# Shaping a nanobody interface against EspC

The target was EspC, a bacterial virulence factor associated with type VII (ESX) secretion. Its modelled binding site combined a loop rich in glycine and proline with neighbouring helices bearing both hydrophobic and polar side chains.

Target sequence: MGLFKKARDAAQQGMVHVHGAGPIDPAAFGGPSTRSVAADDPIWAPINGISLQDYAALARDAQARGVTDEAGMIALGSERGWDPADTKAALDGWVQRMGQSMAVGQQFRTLLGY

Starting nanobody: EVQLVESGGGLVQPGGSLRLSCAASRFSISRAGMYWVRQAPGKGLEWVSEIRPGSGSTKYPDSVKGRFTISRDNAKNTLYLQMNSLRPEDTAVYYCAAIDYFLLADIDIPIDAYRGQGTLVTVSS

The predicted pose of the binder on its target:
Amino acid sequence: MGLFKKARDAAQQGMVHVHGAGPIDPAAFGGPSTRSVAADDPIWAPINGISLQDYAALARDAQARGVTDEAGMIALGSERGWDPADTKAALDGWVQRMGQSMAVGQQFRTLLGY
Amino acid sequence: EVQLVESGGGLVQPGGSLRLSCAASRFSISRAGMYWVRQAPGKGLEWVSEIRPGSGSTKYPDSVKGRFTISRDNAKNTLYLQMNSLRPEDTAVYYCAAIDYFLLADIDIPIDAYRGQGTLVTVSS
Repeated sequence: MGLFKKARDAAQQGMVHVHGAGPIDPAAFGGPSTRSVAADDPIWAPINGISLQDYAALARDAQARGVTDEAGMIALGSERGWDPADTKAALDGWVQRMGQSMAVGQQFRTLLGY
Repeated sequence: EVQLVESGGGLVQPGGSLRLSCAASRFSISRAGMYWVRQAPGKGLEWVSEIRPGSGSTKYPDSVKGRFTISRDNAKNTLYLQMNSLRPEDTAVYYCAAIDYFLLADIDIPIDAYRGQGTLVTVSS
């Protein structure tokens, strides 16, 4: 891989694309947007220090341990040193962002290993 | 690959009726949010109906409410739009669309969107 190709690959990594999206954007009727999202978009910013990657790791741990509710997820967050109120806000916030942007939901699915 | 294929478009006089079909392959419509949207010549996209999975709850904008009916046949994996009392303003390309969800615990995550190629409906004297 040459220097030119590496620079081009880095520029292509500046956007997070939604796969399978057509010209019809569900956001027009209250669904999540299917538009591509810049990798540096504020929607990716951690919530109370809890990134999407952190949330995905927490969700995988919850699945492995049979945790199925929010209280259990918050308890797993406490094992990671996260304040319960901060964790609740992060869980709620990431779910809200997935309802706003299909890019976030698809990235989350990828981080879960699906 | 997933395909949604619309059919049933054509030329119809004002006051007439048409039934559009959307056949899905490699994708089950029973677990998805299914939609009809339309694009009139030179205009933006307008949704015209939604049917939810499970109970089959439906929604319509005021522009078509009472005239259009969305339905599905899960056994045939086919979505329908019955259009009655058609008006010249209903002239458009009609698209079938779907939102598929990923389920994690009690969270529905919208992760895929699909759409067809469209079918033309022309309402003219």

All structures and effects were computed rather than measured, resting on a prediction model's assessment of the interface. Numbering is sequential along each chain, not by an antibody scheme, and all mutations were in the nanobody.

In the starting design, which was the first lead, the nanobody's Tyr35 in CDR1 and its framework residues Val37 and Trp47 gathered around target Phe29. Framework Leu45 and Tyr95 met target Ile24. CDR3 lay across the helices, where its Asp112 formed a salt bridge with target Arg109.

## CDR3 along the target helices

The first candidate combined F102Y, I107M and Y114H, and was predicted to leave binding about the same. Tyr102 kept the phenylalanine's contacts with target Leu112 and Tyr114 and added a hydrogen bond to target Gln63. Met107 only grazed target Tyr55 and Val95, whereas isoleucine had rested against Val95, and His114 lost a faint contact with target Gly20. Small gains and losses may have cancelled, and the lead was unchanged.

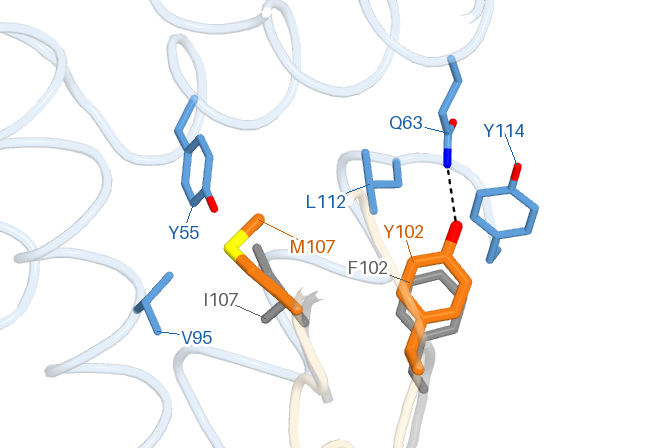
F102Y and I107M near target Tyr55, Gln63, Val95, Leu112 and Tyr114, with old side chains gray, new ones orange and target residues blue. Throughout, dashed lines are the polar contacts of just the one model drawn; the description keeps to bonds found in a majority of the models.

Combining F102Y with I111V and Y114E was predicted to weaken binding. In the current lead, Ile111 touched target Gln106 and Arg109 and made a backbone hydrogen bond to Gln106. The candidate could not be placed reliably on the target, so its contacts could not reveal which mutation was responsible.

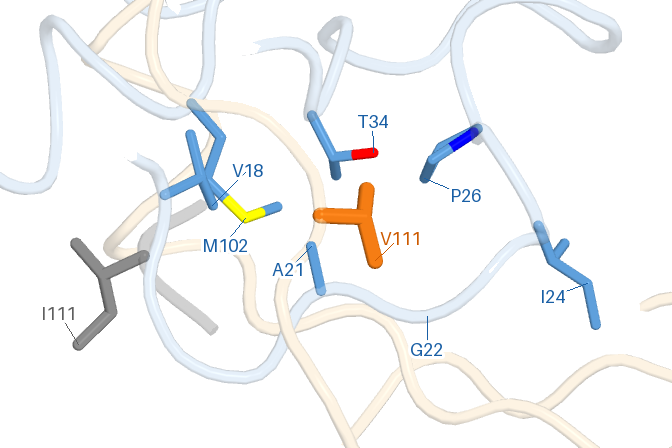
I111V, with the candidate overlaid on the lead's pose, near target Ala21, Ile24, Pro26 and Met102.

I107M alone made no appreciable difference to predicted binding. The nanobody shifted, but methionine lay against target Val95 as isoleucine had, suggesting that either hydrophobic side chain could serve there.

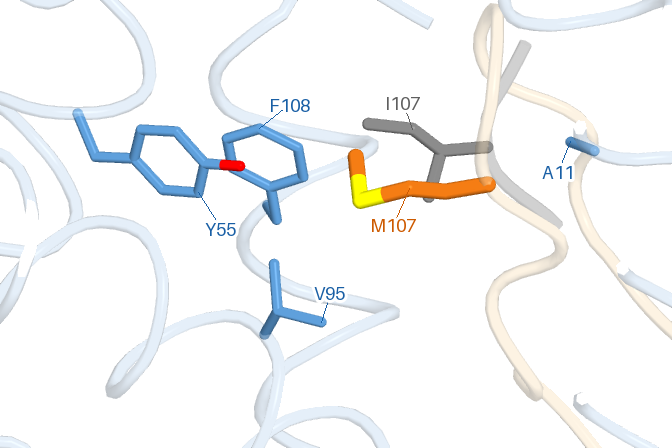
I107M near target Tyr55, Val95 and Phe108, with the earlier nanobody overlaid on the new pose.

I111D was predicted to weaken binding. No dependable arrangement of the complex emerged. Although aspartate might seem a natural partner for target Arg109, it probably lacked the nonpolar surface that isoleucine had laid against that residue and target Gln106.

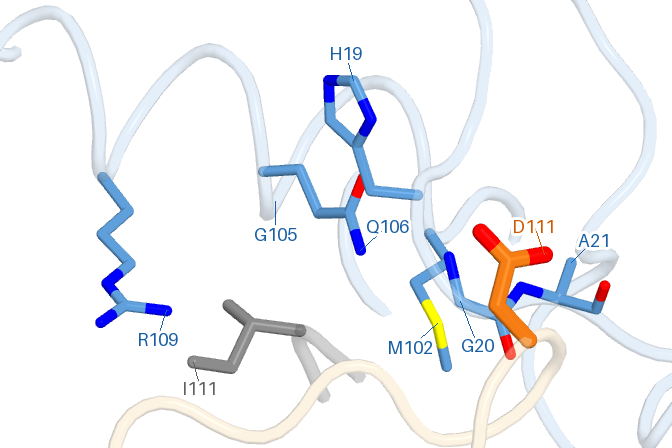
I111D, overlaid on the lead's pose, near target Met102, Gly105, Gln106 and Arg109.

Weaker binding was also predicted for F102W, I109V and Y114R together. The nanobody's Ile109 had nestled among target Met98, Gly105 and Phe108. Valine shortened that side chain, tryptophan enlarged position 102 and arginine added a charge, but without a reliable model of the complex the cause remained open.

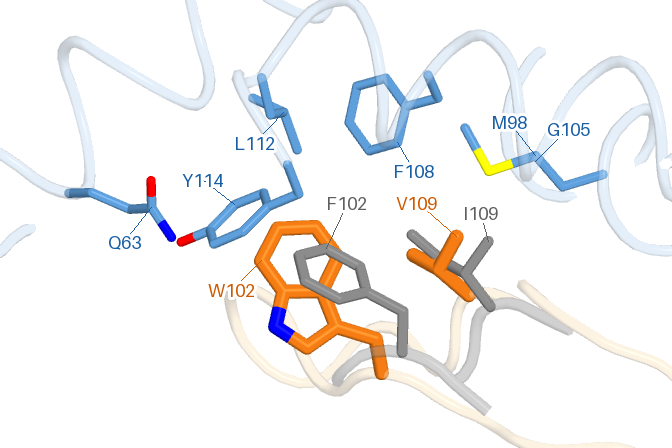
F102W and I109V with target Gln63, Met98, Gly105, Phe108, Leu112 and Tyr114.

The single mutation F102L was predicted to strengthen binding. Phenylalanine had leaned on target Leu112 and Tyr114, whereas leucine met target Arg109. Elsewhere in CDR3, Leu104 gained contact with target Leu112, and Pro110 with target Met98. The smaller, still hydrophobic side chain may have let the loop settle more closely on the helices. This candidate became the current lead.

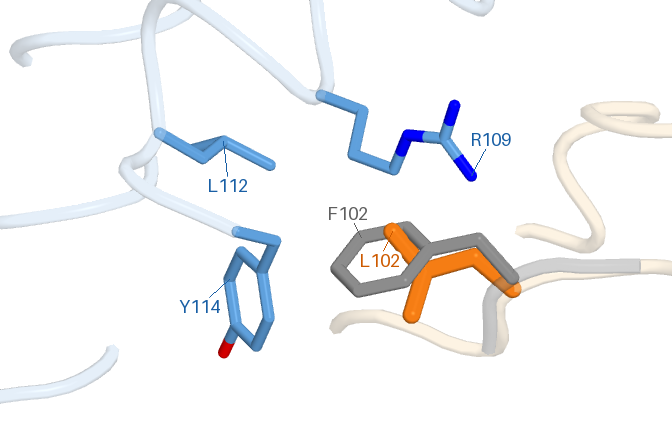
F102L beside target Arg109, Leu112 and Tyr114.

## The middle of CDR3

Together, L104R, D106T and P110M were predicted to weaken binding greatly. In the current lead, Leu104 lay against target Phe108 and Leu112, Asp106 brushed target Thr68 and Asp69, and Pro110 met target Pro32 and Met98. The candidate had no trustworthy placement. A charge on a hydrophobic patch and the loss of proline's rigidity were both plausible causes.

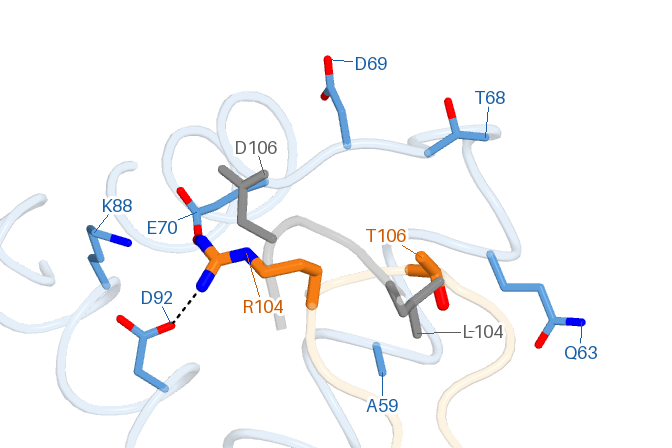
L104R and D106T near target Ala59, Gln63, Thr68, Asp69 and Glu70.

P110F by itself was predicted to weaken binding sharply, and it too left the complex unresolved. Proline restricts the backbone and offers a compact nonpolar ring. Phenylalanine may have both loosened the loop and overfilled the space by target Pro32 and Met98.

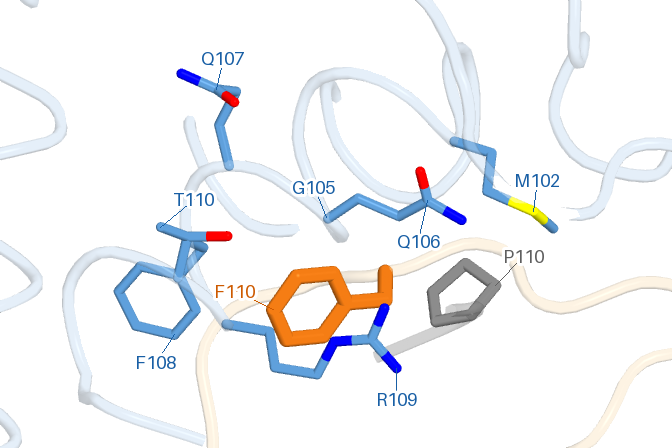
P110F, overlaid on the lead's pose, near target Met102, Gly105, Gln106, Phe108 and Arg109.

## CDR1 and the contacts around target Arg109

In CDR1, Y35L was predicted to weaken binding. Leucine still reached target Phe29, but the nanobody moved and its Leu104 lost contact with target Leu112. The broad tyrosine ring may have helped set the orientation of the whole domain.

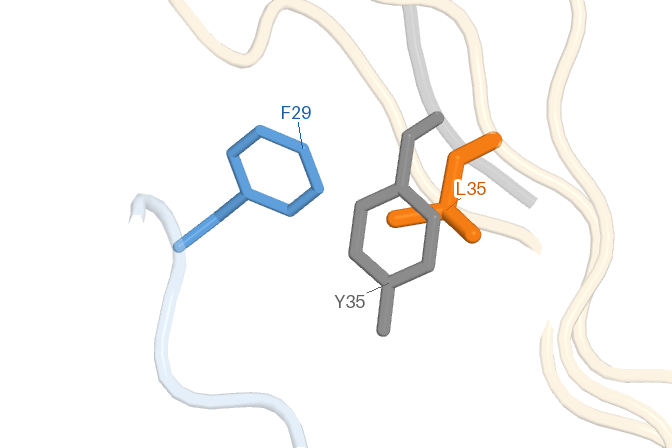
Y35L beside target Phe29.

For I111Y, the prediction was again weaker binding. Tyrosine preserved the backbone hydrogen bond to target Gln106 and the contact with Arg109, and also touched target Gly105. These contacts did not explain the loss, although a large ring might have fitted awkwardly so close to the helix.

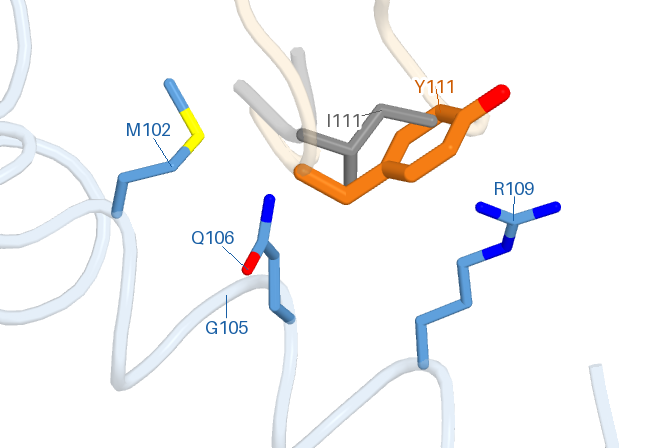
I111Y with target Met102, Gly105, Gln106 and Arg109.

A candidate carrying Y35F, L104T and I111E was predicted to weaken binding severely. It could not be positioned with confidence. It removed a hydroxyl near target Phe29, put a small polar residue where leucine had met target Phe108 and Leu112, and placed an acid at position 111. That last mutation echoed I111D, but its share of the loss was unknown.

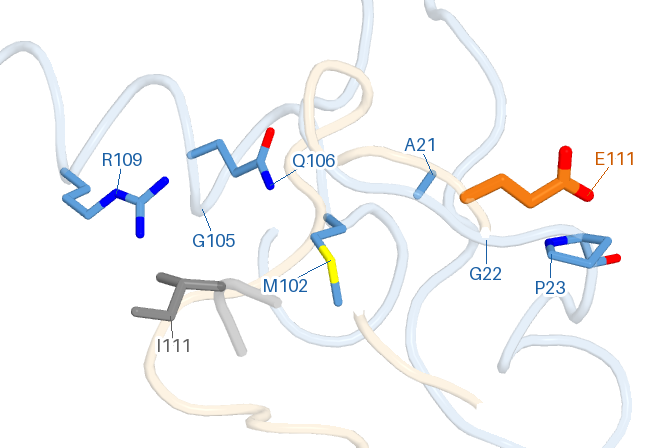
I111E, overlaid on the lead's pose, near target Met102, Gly105, Gln106 and Arg109.

L102Y, L104Y and P110L together also brought a large predicted weakening. No reliable complex showed what became of the old contacts with target Arg109, Phe108, Leu112, Pro32 and Met98. Losing the proline was a reasonable suspect after P110F, although the bulkier tyrosines could have contributed.

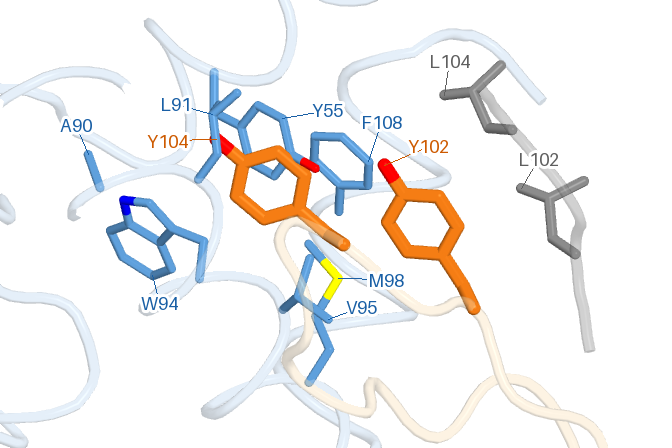
L104Y and L102Y, overlaid on the lead's pose, near target Tyr55, Trp94, Val95, Met98 and Phe108.

S28T left predicted binding essentially unchanged. Neither serine nor threonine at this CDR1 position made lasting contact with EspC, and the mutation was not carried forward.

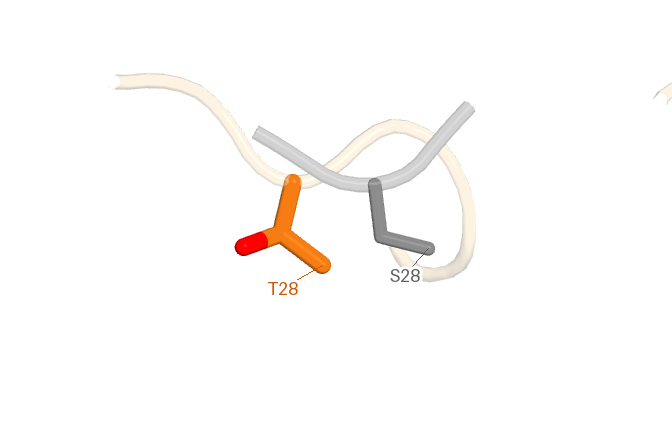
S28T, with no target residue near enough to be drawn.

The combination of L104G, I111V and D112S was predicted to weaken binding. The nanobody shifted, and Gly104 retained none of leucine's hydrophobic contacts. Ser112 gave up the salt bridge to target Arg109 and merely skimmed target Met102. Val111 kept isoleucine's contacts, so the other two mutations seemed the likelier causes.

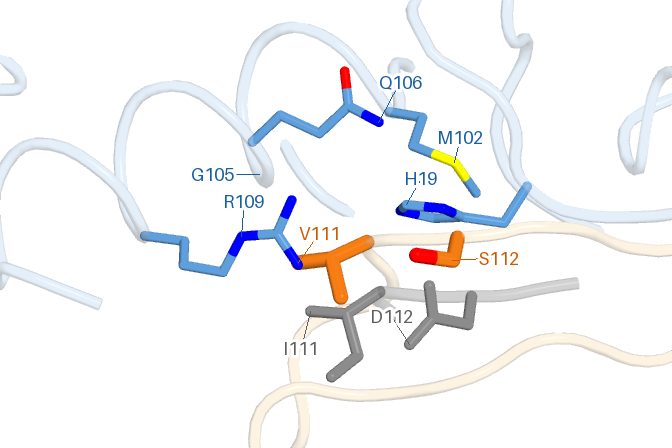
I111V and D112S near target His19, Met102, Gly105, Gln106 and Arg109.

On its own, I111V was predicted to strengthen binding. Valine kept the backbone hydrogen bond to target Gln106 and the packing against Arg109, while the nanobody's Leu104 lost contact with target Leu112, so the contacts offered no clear explanation. Given the results with aspartate and tyrosine, a compact nonpolar side chain seemed to fit best. The earlier losses in candidates containing I111V probably arose from the accompanying mutations or a different background. I111V joined F102L in the current lead.

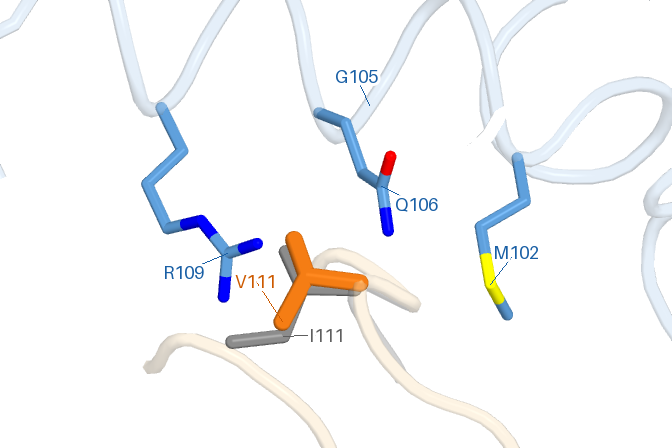
I111V with target Met102, Gly105, Gln106 and Arg109.

## CDR3 between the target loop and helices

L103P, A105L and A113F, introduced together, were predicted to strengthen binding greatly. Position 103 made no stable contact before or after. Ala105 had touched target Thr68, whereas leucine reached target Ala62 and Met73. Ala113 had met only target Met102, while phenylalanine kept that contact and extended to Ile24, Pro26, Phe29 and Thr34 in the target loop.

Other nanobody residues adjusted. Leu104 regained target Leu112, Val111 met target Gly105, and framework Arg115 formed a hydrogen bond to the backbone of target Gly20. Meanwhile Ile107 left target Val95, and Ile109 left target Gly105. The larger hydrophobic side chains probably filled space that the alanines had left empty, and proline may have stiffened the loop, but no mutation could be credited alone. All three entered the current lead.

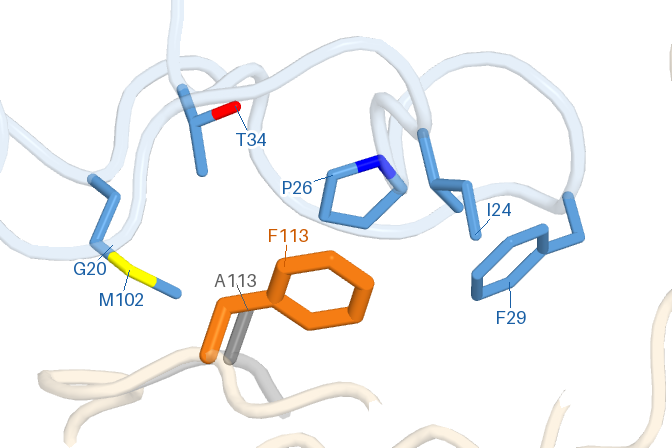
A113F among target Gly20, Ile24, Pro26, Phe29, Thr34 and Met102.

F113Y was predicted to weaken binding. Tyrosine retained the contacts with target Ile24, Pro26, Thr34 and Met102 and added a hydrogen bond to the Ile24 backbone, but no longer touched target Phe29. Accommodating a hydroxyl in this largely nonpolar pocket may have cost more than the new bond returned.

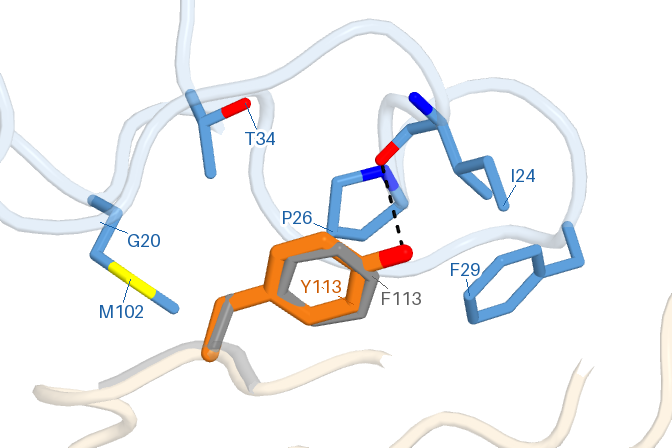
F113Y among target Gly20, Ile24, Pro26, Phe29, Thr34 and Met102.

## The whole interface

The best design carried F102L, L103P, A105L, I111V and A113F. Its interface was modelled with confidence, and it was predicted to bind far more strongly than the starting nanobody.

Final nanobody: EVQLVESGGGLVQPGGSLRLSCAASRFSISRAGMYWVRQAPGKGLEWVSEIRPGSGSTKYPDSVKGRFTISRDNAKNTLYLQMNSLRPEDTAVYYCAAIDYLPLLDIDIPVDFYRGQGTLVTVSS

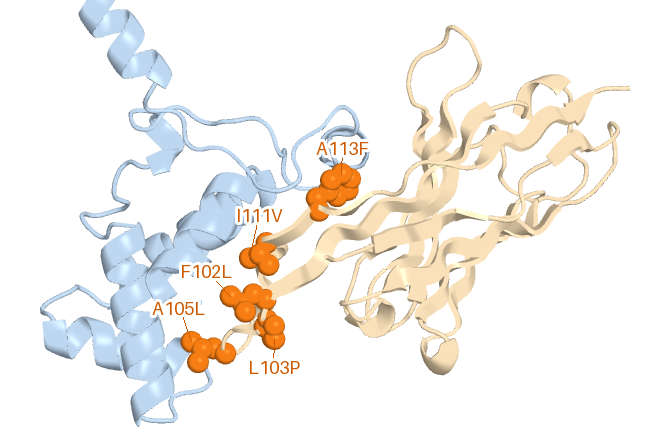
The final complex, with EspC pale blue, the nanobody pale orange and side chains that differ from the start as orange spheres.

Against EspC, the predictions favored a mostly hydrophobic surface spanning the loop and helices. On the loop side, this meant keeping the nanobody's Tyr35 and framework contacts around target Phe29 and Ile24, with phenylalanine at 113 bridging to target Met102. Along the helices, the favored design had leucines at 102, 104 and 105, isoleucine at 109, proline at 110 and a compact valine at 111. Its polar anchors were the Val111 backbone bond to target Gln106, the Asp112 salt bridge to target Arg109, and bonds from Arg115 to the backbone of target Gly20 and Ala21.

The predictions argued against replacing the nanobody's Pro110, placing an acid or tyrosine at 111, using leucine at 35, or adding a hydroxyl to Phe113. Replacements of its Leu104, Ile109 and Asp112 also fared poorly, though these were seen only in combinations. Overall, the predictions favored nonpolar side chains sized to their spaces, and an extra hydrogen bond or contact did not by itself ensure a gain.